The target is a bacterial ferrous iron transporter FeoA-like domain-containing protein.

Target sequence: MSHVHARPLSDLQPGEEAIVAQVLATGRIRHRLLEMGFIRGARLKVEKLAPMGDPMELVIKGYHLSLRREEGQCILVEGGGQ

Starting antibody Fv, with heavy (HC) and light (LC) chains each numbered sequentially: VH: QVQLQQSGPELVRPGASVKMSCKASGYTFTFGNIHWVKQRPGQALEWIGMIIRLVDYATLNQKFRGKATLNVDKSSNTAYMQLSSLTSEDSAVYYCARSYRGYDYWGQGTTLTVSS VL: DIQMTQSPASLSASVGETVTITCRASENVNNNLTWYQQKQGKSPQLLVYNANNLLEGVPSRFSGSGSGTQFSLKINSLQPEDFGGYFCQHRRYYPVTFGGGTKLEVK

Computed backbone of the complex, before any changes:
Amino acid sequence: MSHVHARPLSDLQPGEEAIVAQVLATGRIRHRLLEMGFIRGARLKVEKLAPMGDPMELVIKGYHLSLRREEGQCILVEGGGQ
Amino acid sequence: QVQLQQSGPELVRPGASVKMSCKASGYTFTFGNIHWVKQRPGQALEWIGMIIRLVDYATLNQKFRGKATLNVDKSSNTAYMQLSSLTSEDSAVYYCARSYRGYDYWGQGTTLTVSS
Amino acid sequence: DIQMTQSPASLSASVGETVTITCRASENVNNNLTWYQQKQGKSPQLLVYNANNLLEGVPSRFSGSGSGTQFSLKINSLQPEDFGGYFCQHRRYYPVTFGGGTKLEVK
Repeated sequence: MSHVHARPLSDLQPGEEAIVAQVLATGRIRHRLLEMGFIRGARLKVEKLAPMGDPMELVIKGYHLSLRREEGQCILVEGGGQ
Repeated sequence: QVQLQQSGPELVRPGASVKMSCKASGYTFTFGNIHWVKQRPGQALEWIGMIIRLVDYATLNQKFRGKATLNVDKSSNTAYMQLSSLTSEDSAVYYCARSYRGYDYWGQGTTLTVSS
Repeated sequence: DIQMTQSPASLSASVGETVTITCRASENVNNNLTWYQQKQGKSPQLLVYNANNLLEGVPSRFSGSGSGTQFSLKINSLQPEDFGGYFCQHRRYYPVTFGGGTKLEVK
């Protein structure tokens, strides 16, 4: 694998890009995250964090969304190196 | 005010196991995951791994596979680390830390002494 | 794994002097570099995150710089409370790794 150690999306800082590797959540939370576009291979960029670290503002599949940091813990990403 | 309270010092014999705790207060784990770090004198700190409370998912440094096991109890906001098959090389101070913009909150450390 | 090479390992200085500690990463870590202070017998404390962002409450005499593979922590006009240990950490990929540390002592 080109990236051996995927890490939670919640670890990313503004300006970082990444690729969705896995959604760890199950049930309703998983369904919702998949509907929001967090599918394996999706490219994203973190734009900013609120002052207290919640929510995270990102771009995924070309559109902007706000993601709760708790939800971001459930999404593993790999470095997007590009 | 965020605090990470770790369990007290441990003195154990080689071959034993030990389980230490890290209780979070003043916040939920929603702001960051708990990471574990080993510190021995004269050596760089070593990352052991981290655990995600919400999904009970742990990832470990390959160096600590088979040595460390990470768990969390959601109801008490407490993270646990078990170290198995202890040797003198496991004698160290072990920290838990919250990772947000770096390790911005650290527990006070748990000293483990493995002595025959 | 990314190797962090920190220098110097030991540094003697007087109150009022300016000192610089460096970390080199074996591969690009972008700006995912943090600096910590650790006084003897105490837990580490975060000083700088993302290479150059000072944590709230850290004195402005501390500053971080660098990107990619070369990073520095500068302490202007040392105060008595600044003596102790310092180390860097990259956070680009797991495993995160730490520099070997710098012991800053009173001359």

All structures and binding effects here are computer predictions, not measurements.

Q: LC Asn32, in CDR-L1, hydrogen-bonds to target Glu16, and LC Tyr93, in CDR-L3, grazes target Gly79. What do Asn32→Asp and Tyr93→Leu do?

A: Predicted binding is about the same, so the starting design remains the baseline. LC Asp32 trades its bond for contact with target Gln13, perhaps avoiding a fellow acid, while LC Leu93 brushes target Arg7.

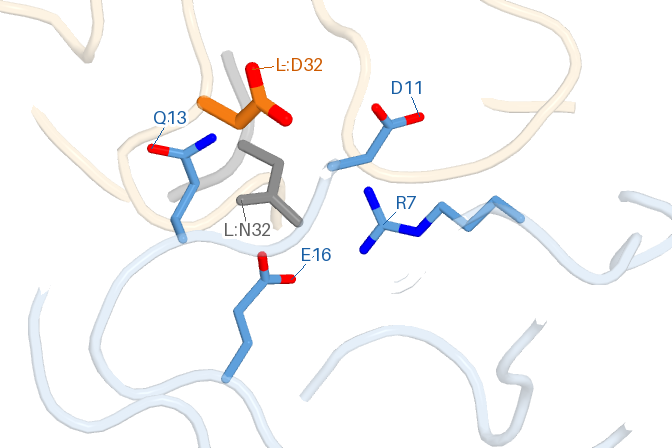
LC Asn32→Asp near target Gln13 and Glu16, with the old side chain gray, the new one orange and the target blue. Here and below, any dashes link polar atoms that lie close in one sampled model; the text counts only contacts that most of the models share.

Q: HC Arg53 (CDR-H2) has no steady contact. HC Tyr100 (CDR-H3) lies against target Gly53 and Arg69, its backbone bonding to target Gln13. How do Arg53→Pro and Tyr100→Phe fare?

A: The mutant is a better predicted binder and becomes the baseline. HC Phe100 loses the bond but adds target Met52, a greasy neighbor that may suit a ring without a hydroxyl. HC Pro53 makes no steady contact but could stiffen its loop.

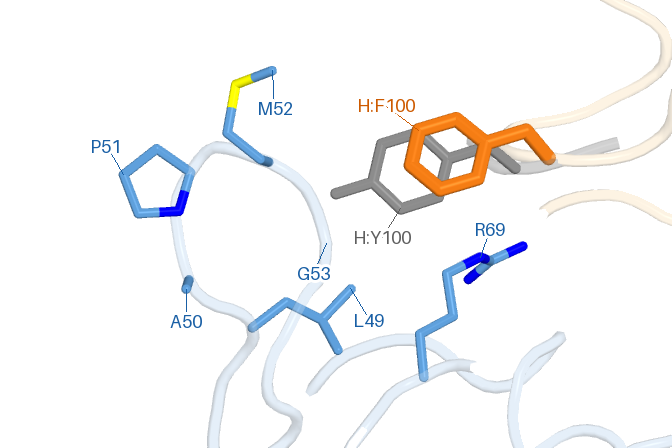
HC Tyr100→Phe beside target Met52, Gly53 and Arg69.

Q: HC Gly32 (CDR-H1) grazes target Gln73. In CDR-H2, Leu54 meets target Glu70, and Tyr57 covers target Leu24 and Leu76. What about Gly32→Met, Leu54→Gly and Tyr57→Glu?

A: They are predicted to weaken binding. HC Met32 makes only light contact, HC Gly54 lets go, and HC Glu57 loses target Leu76. A charge probably suits the leucine patch poorly.

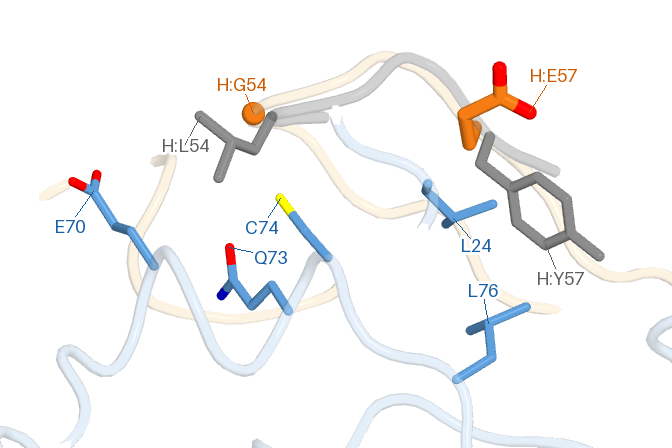
HC Tyr57→Glu and Leu54→Gly near target Leu24, Glu70 and Leu76.

Q: HC Ile52 (CDR-H2) rests on target Pro8, HC Ser99 (CDR-H3) skims target Asp11 and Arg69, and LC Tyr93 has no steady partner. Where do Ile52→Leu, Ser99→Thr and Tyr93→Pro lead?

A: This mutant ranks lower. The HC replacements keep similar contacts, and LC Pro93 brushes target His5. LC Arg92 loses its backbone bond to target Arg7, so proline may distort CDR-L3.

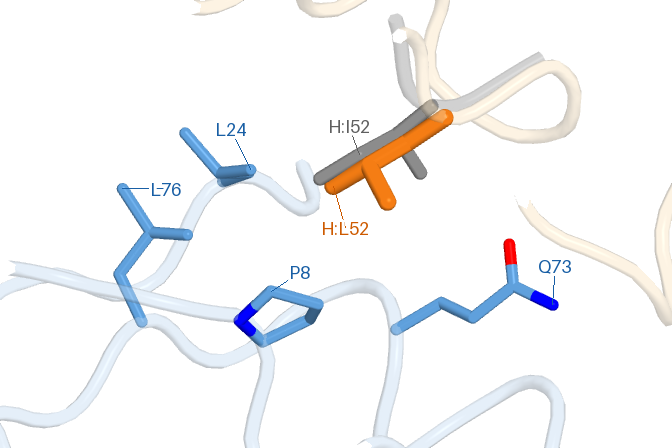
HC Ile52→Leu among target Pro8, Leu24, Gln73 and Leu76.

Q: In CDR-H1, HC Gly32 grazes target Gln73, and HC Asn33 grazes target Pro8, Asp11 and Gln73. What follows from Gly32→Leu and Asn33→Thr, with Tyr93→Arg at the unengaged LC position?

A: The trio is predicted to strengthen binding and is carried forward. HC Leu32 settles against target Arg69, while HC Thr33 and LC Arg93 touch only lightly. LC Arg91 gains a salt bridge to target Asp11. The added packing and charge pairing may both help.

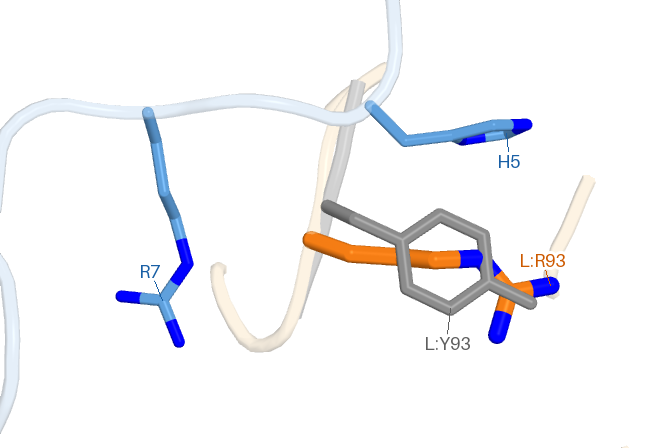
LC Tyr93→Arg near target His5 and Arg7.

Q: In CDR-H1, HC Thr28 has no steady contact, while HC Phe31 lies against target Asp54, Arg69 and Glu70. HC Ser99 skims target Asp11. What do Thr28→Asn, Phe31→Ser and Ser99→Phe bring?

A: The ranking hardly moves, and the baseline stays. HC Ser31 keeps only a backbone bond to target Gln73, HC Phe99 presses against target Asp11, and HC Asn28 stays free. Lost and gained packing may cancel.

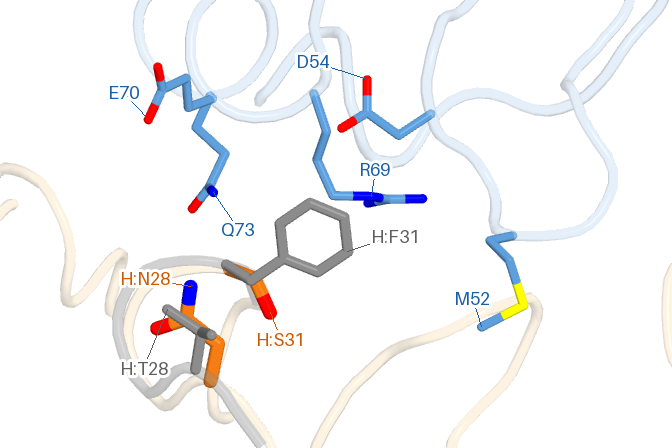
HC Phe31→Ser and Thr28→Asn, with target Asp54, Arg69, Glu70 and Gln73.

Q: HC Leu54 meets target Glu70. In CDR-L3, LC Arg92 bonds through its backbone to target Arg7, and LC Tyr94 spans target His5 to Pro8. How do Leu54→Arg, Arg92→Thr and Tyr94→Phe compare?

A: They make a poorer predicted binder, although HC Arg54 forms a salt bridge with target Glu70 and LC Thr92 keeps the backbone bond. LC Phe94 loses target His5 and Pro8, and LC Arg91 loses its bridge, which may outweigh the gain.

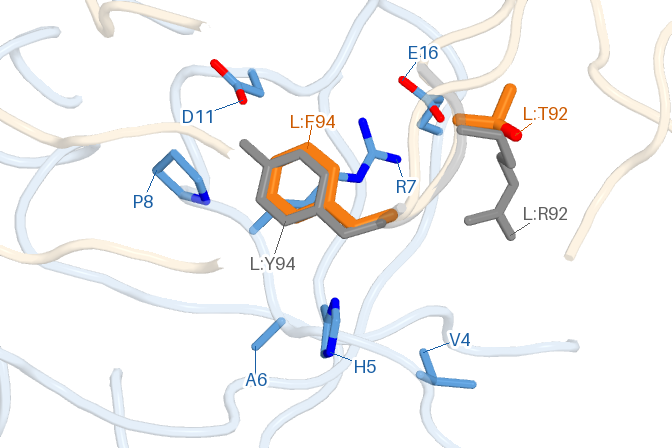
LC Tyr94→Phe and Arg92→Thr along target Val4 to Pro8.

Q: What if HC Phe31, against target Asp54, Arg69 and Glu70, and HC Ser99, near target Asp11, undergo Phe31→Ser and Ser99→Phe alone?

A: Predicted binding is essentially unchanged, and the baseline holds. Packing again shifts from HC position 31 to 99, so the earlier Thr28→Asn apparently matters little.

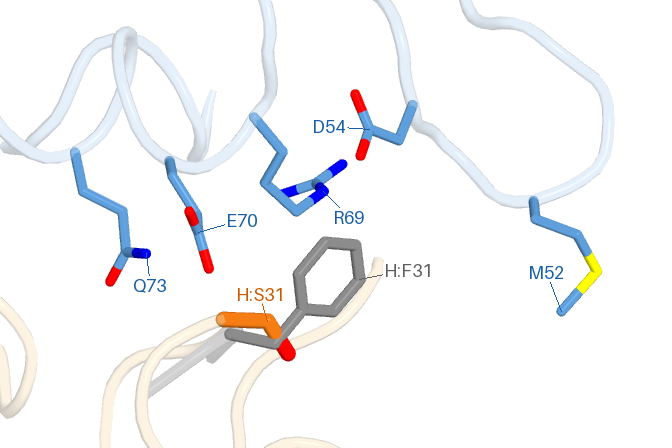
HC Phe31→Ser near target Asp54, Arg69, Glu70 and Gln73.

Q: HC Ile52 contacts target Pro8 and Gln73, and LC Asn32 brushes target Arg7, Gln13 and Glu16. What comes of Ile52→Met and Asn32→Val?

A: The pair ranks lower. HC Met52 keeps target Pro8 and swaps Gln73 for Leu24 and Leu76, while LC Val32 leans on target Gln13. The contacts do not clearly explain the drop.

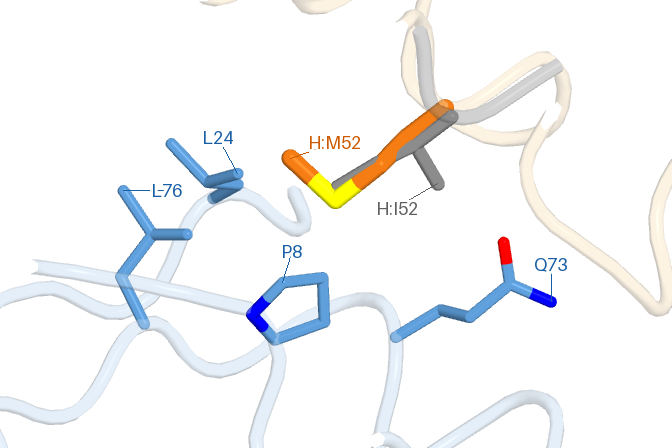
HC Ile52→Met among target Pro8, Leu24, Gln73 and Leu76.

Q: LC Arg92 bonds to target Arg7, and LC Tyr94 covers target His5 to Pro8. What is the effect of Arg92→Ala and Tyr94→Asp?

A: Binding is predicted to weaken. LC Ala92 keeps the backbone bond, but LC Asp94 holds only target His5, probably being too short to replace the ring.

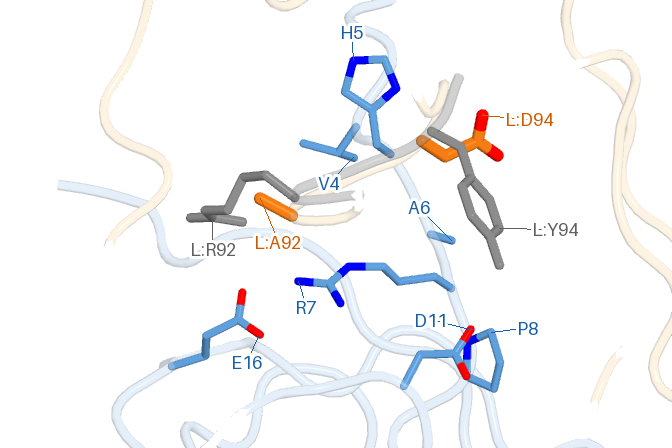
LC Tyr94→Asp and Arg92→Ala along target Val4 to Pro8.

Q: HC Tyr57 covers target Leu24 and Leu76, HC Phe100 meets target Met52, Gly53 and Arg69, and LC Tyr94 spans target His5 to Pro8. What about Tyr57→Gln, Phe100→Ile and Tyr94→Asp?

A: The mutant ranks far lower. HC Gln57 loses target Leu76, HC Ile100 loses target Gly53, and LC Asp94 is almost detached. Removing these rings together likely strips too much packing.

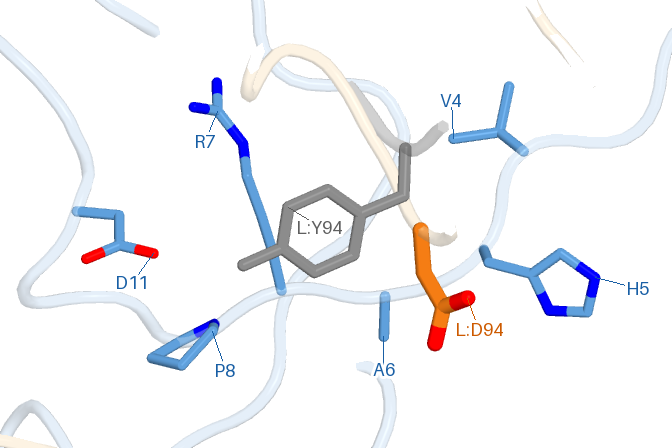
LC Tyr94→Asp beside target His5, Ala6, Arg7 and Pro8.

Q: With HC Tyr57 on the target's leucines, LC Arg93 grazing target Arg7 and LC Tyr94 along target His5 to Pro8, how do Tyr57→Phe, Arg93→Tyr and Tyr94→Arg perform?

A: A poorer predicted binder results. HC Phe57 keeps both leucines, and LC Tyr93 touches lightly. LC Arg94 shifts to target Val4 and Arg7 and pairs with target Asp11, while LC Arg91 loses that partner. The arginines may compete.

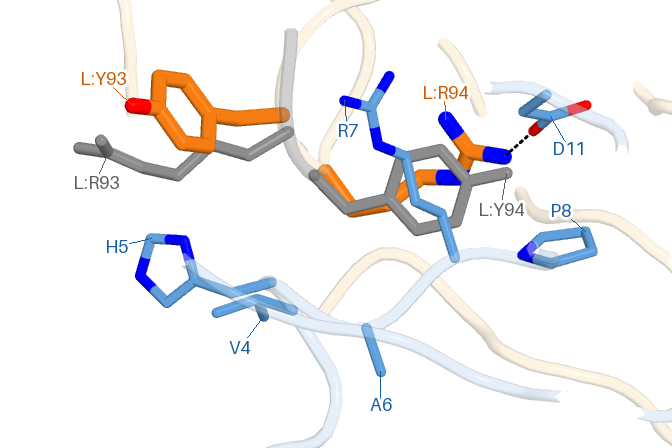
LC Tyr94→Arg and Arg93→Tyr near target Val4, Arg7 and Asp11.

Q: HC Thr59 (CDR-H2), HC Ser99 and LC Arg93 only brush target Val4, Asp11 and Arg7, respectively. What do Thr59→Asn, Ser99→Phe and Arg93→Lys do?

A: This mutant ranks higher and becomes the baseline. HC Asn59 hydrogen-bonds to the backbone of target Val4, HC Phe99 rests on target Asp11, and LC Lys93 meets target His5. LC Tyr94 adds a backbone-to-backbone bond with that histidine. Together they seem to secure the target's N-terminal loop.

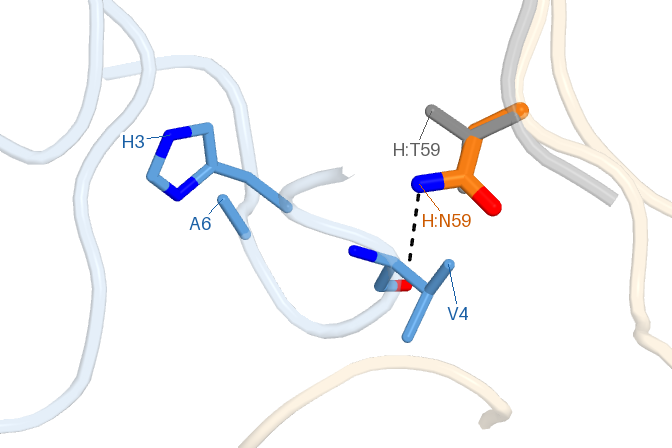
HC Thr59→Asn near target His3, Val4 and Ala6.

Q: HC Arg101 (CDR-H3) lies against target Gln13, LC Arg92 bonds to target Arg7 and Gly80, and LC Tyr94 grips target His5 to Pro8. Where do Arg101→Trp, Arg92→Ser and Tyr94→Trp lead?

A: They are predicted to weaken binding sharply. HC Trp101 moves to target Leu49, LC Ser92 loses its bonds, and LC Trp94 releases target His5. HC Asn59 also loses its bond, suggesting a loosened hold on the N-terminal loop.

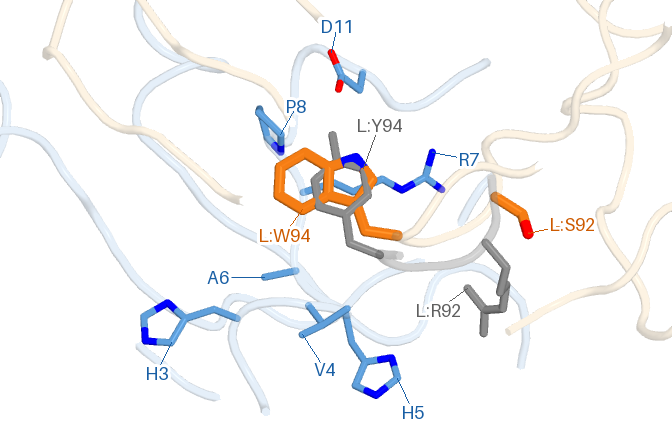
LC Tyr94→Trp and Arg92→Ser along target His3 to Pro8.

Q: HC Ile52 touches target Pro8 and Gln73, and LC Tyr94 lines target His5 to Pro8. How do Ile52→Val and Tyr94→Phe fare?

A: The mutant is a poorer predicted binder. LC Phe94 preserves the tyrosine's contacts, but the shorter HC Val52 loses target Pro8. That gap is a plausible cause, though the missing hydroxyl could also matter.

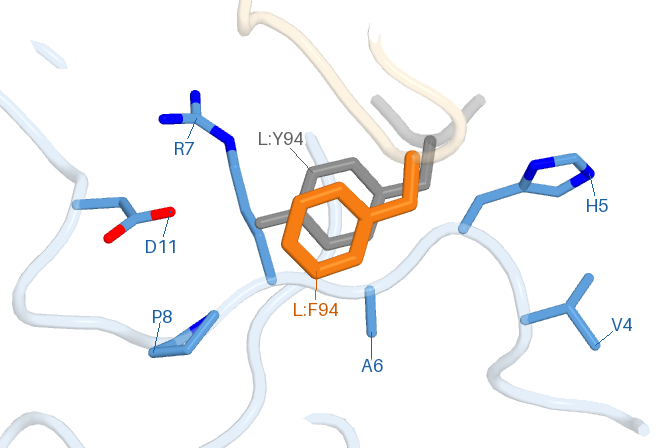
LC Tyr94→Phe beside target His5, Ala6, Arg7 and Pro8.

Q: HC Ile52 contacts target Pro8 and Gln73, HC Val55 (CDR-H2) skims target Leu24 and Cys74, and LC Arg92 bonds to target Arg7 and Gly80. What about Ile52→Ala, Val55→Leu and Arg92→Tyr?

A: These rank lower. HC Leu55 firms up both its contacts, but HC Ala52 misses target Pro8 and LC Tyr92 forfeits its bonds, which probably costs more.

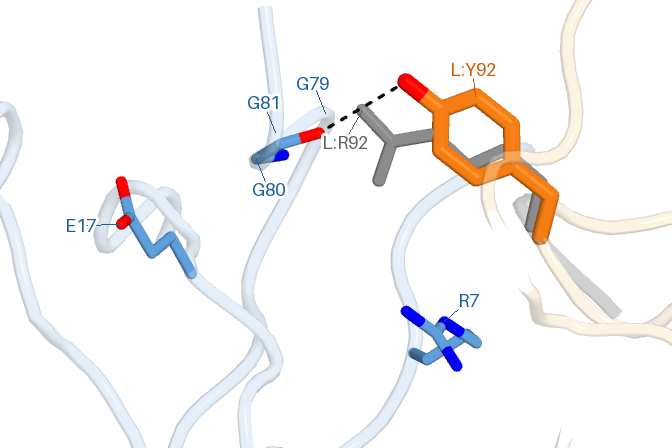
LC Arg92→Tyr near target Arg7, Gly79 and Gly80.

Q: HC Leu32 now grazes target Arg69 and Gln73, HC Asn59 bonds to target Val4, and LC Tyr94 covers target His5 to Pro8. What follows from Leu32→Asp, Asn59→Val and Tyr94→Asp?

A: The result is a far poorer predicted binder, despite a salt bridge from HC Asp32 to target Arg69. HC Val59 cannot make the side-chain bond, and LC Asp94 loses target Arg7 and Pro8, likely loosening that loop.

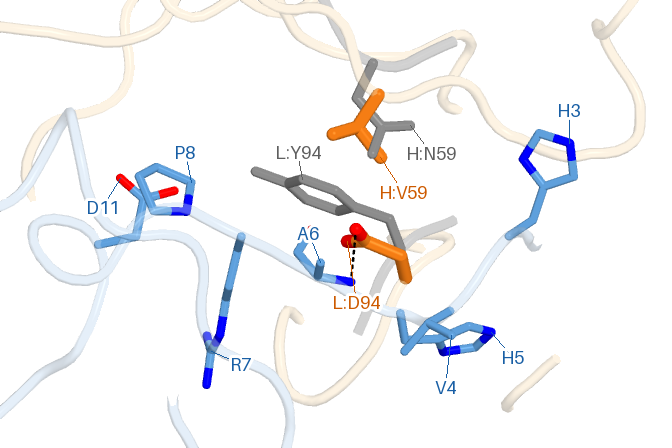
LC Tyr94→Asp and HC Asn59→Val along target His3 to Pro8.

Q: HC Phe31 rests on target Arg69, HC Phe99 on target Asp11, and LC Tyr94 on target His5 to Pro8. What comes of Phe31→Leu, Phe99→Glu and Tyr94→Asp?

A: This mutant ranks much lower. HC Leu31 keeps its backbone bonds but shifts its side chain to target Glu70. HC Glu99 sets a negative charge beside target Asp11, and LC Asp94 hardly makes contact. Repulsion probably compounds the lost packing.

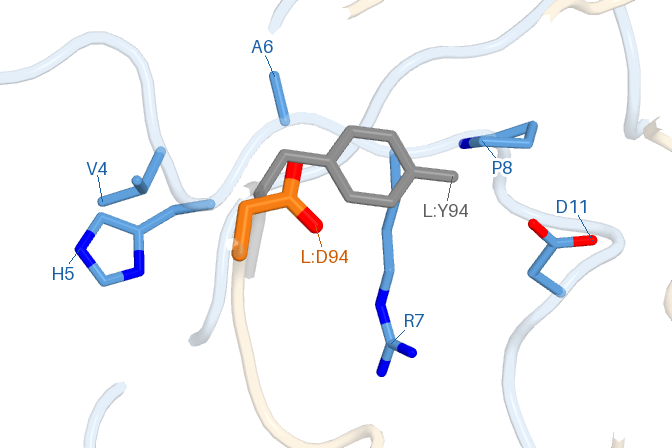
LC Tyr94→Asp near target Val4, His5 and Ala6.

The best design overall, a far better predicted binder than the start, carries HC Gly32→Leu, Asn33→Thr, Arg53→Pro, Thr59→Asn, Ser99→Phe and Tyr100→Phe, plus LC Tyr93→Lys.

Its sequence: VH: QVQLQQSGPELVRPGASVKMSCKASGYTFTFLTIHWVKQRPGQALEWIGMIIPLVDYANLNQKFRGKATLNVDKSSNTAYMQLSSLTSEDSAVYYCARFFRGYDYWGQGTTLTVSS VL: DIQMTQSPASLSASVGETVTITCRASENVNNNLTWYQQKQGKSPQLLVYNANNLLEGVPSRFSGSGSGTQFSLKINSLQPEDFGGYFCQHRRKYPVTFGGGTKLEVK

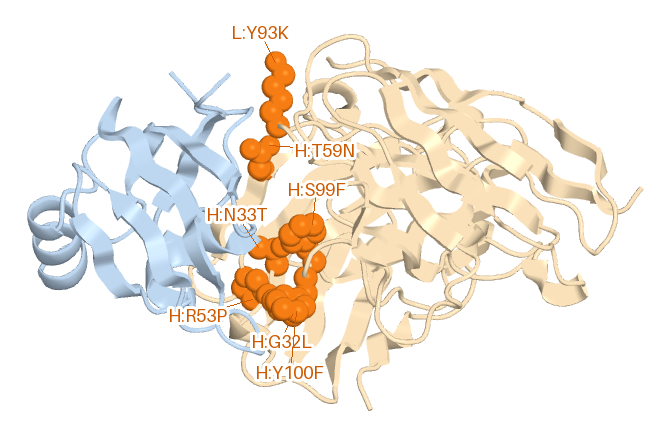
The final complex, with the target pale blue, the binder pale orange and side chains that differ from the start as orange spheres.

Because mutations came in groups, individual credit remains an inference. The predictions favor a close hold on the target's N-terminal loop: LC Tyr94 along target His5 to Pro8, HC Asn59 bonding to target Val4, LC Lys93 against target His5, and LC Arg92 bonding to target Arg7 and Gly80.

Elsewhere they favor nonpolar packing, with HC Ile52 on target Pro8 and aromatic rings at HC 57 over target Leu24 and Leu76, HC 99 against target Asp11, and HC 31 and 100 around target Arg69. The CDR-H1 backbone anchors target Gln73.

They disfavor replacing LC Tyr94, LC Arg92 or HC Ile52, since every such mutant ranks lower. They also argue against polar side chains on the leucine patch, an acid beside target Asp11, and trading established packing for a new salt bridge.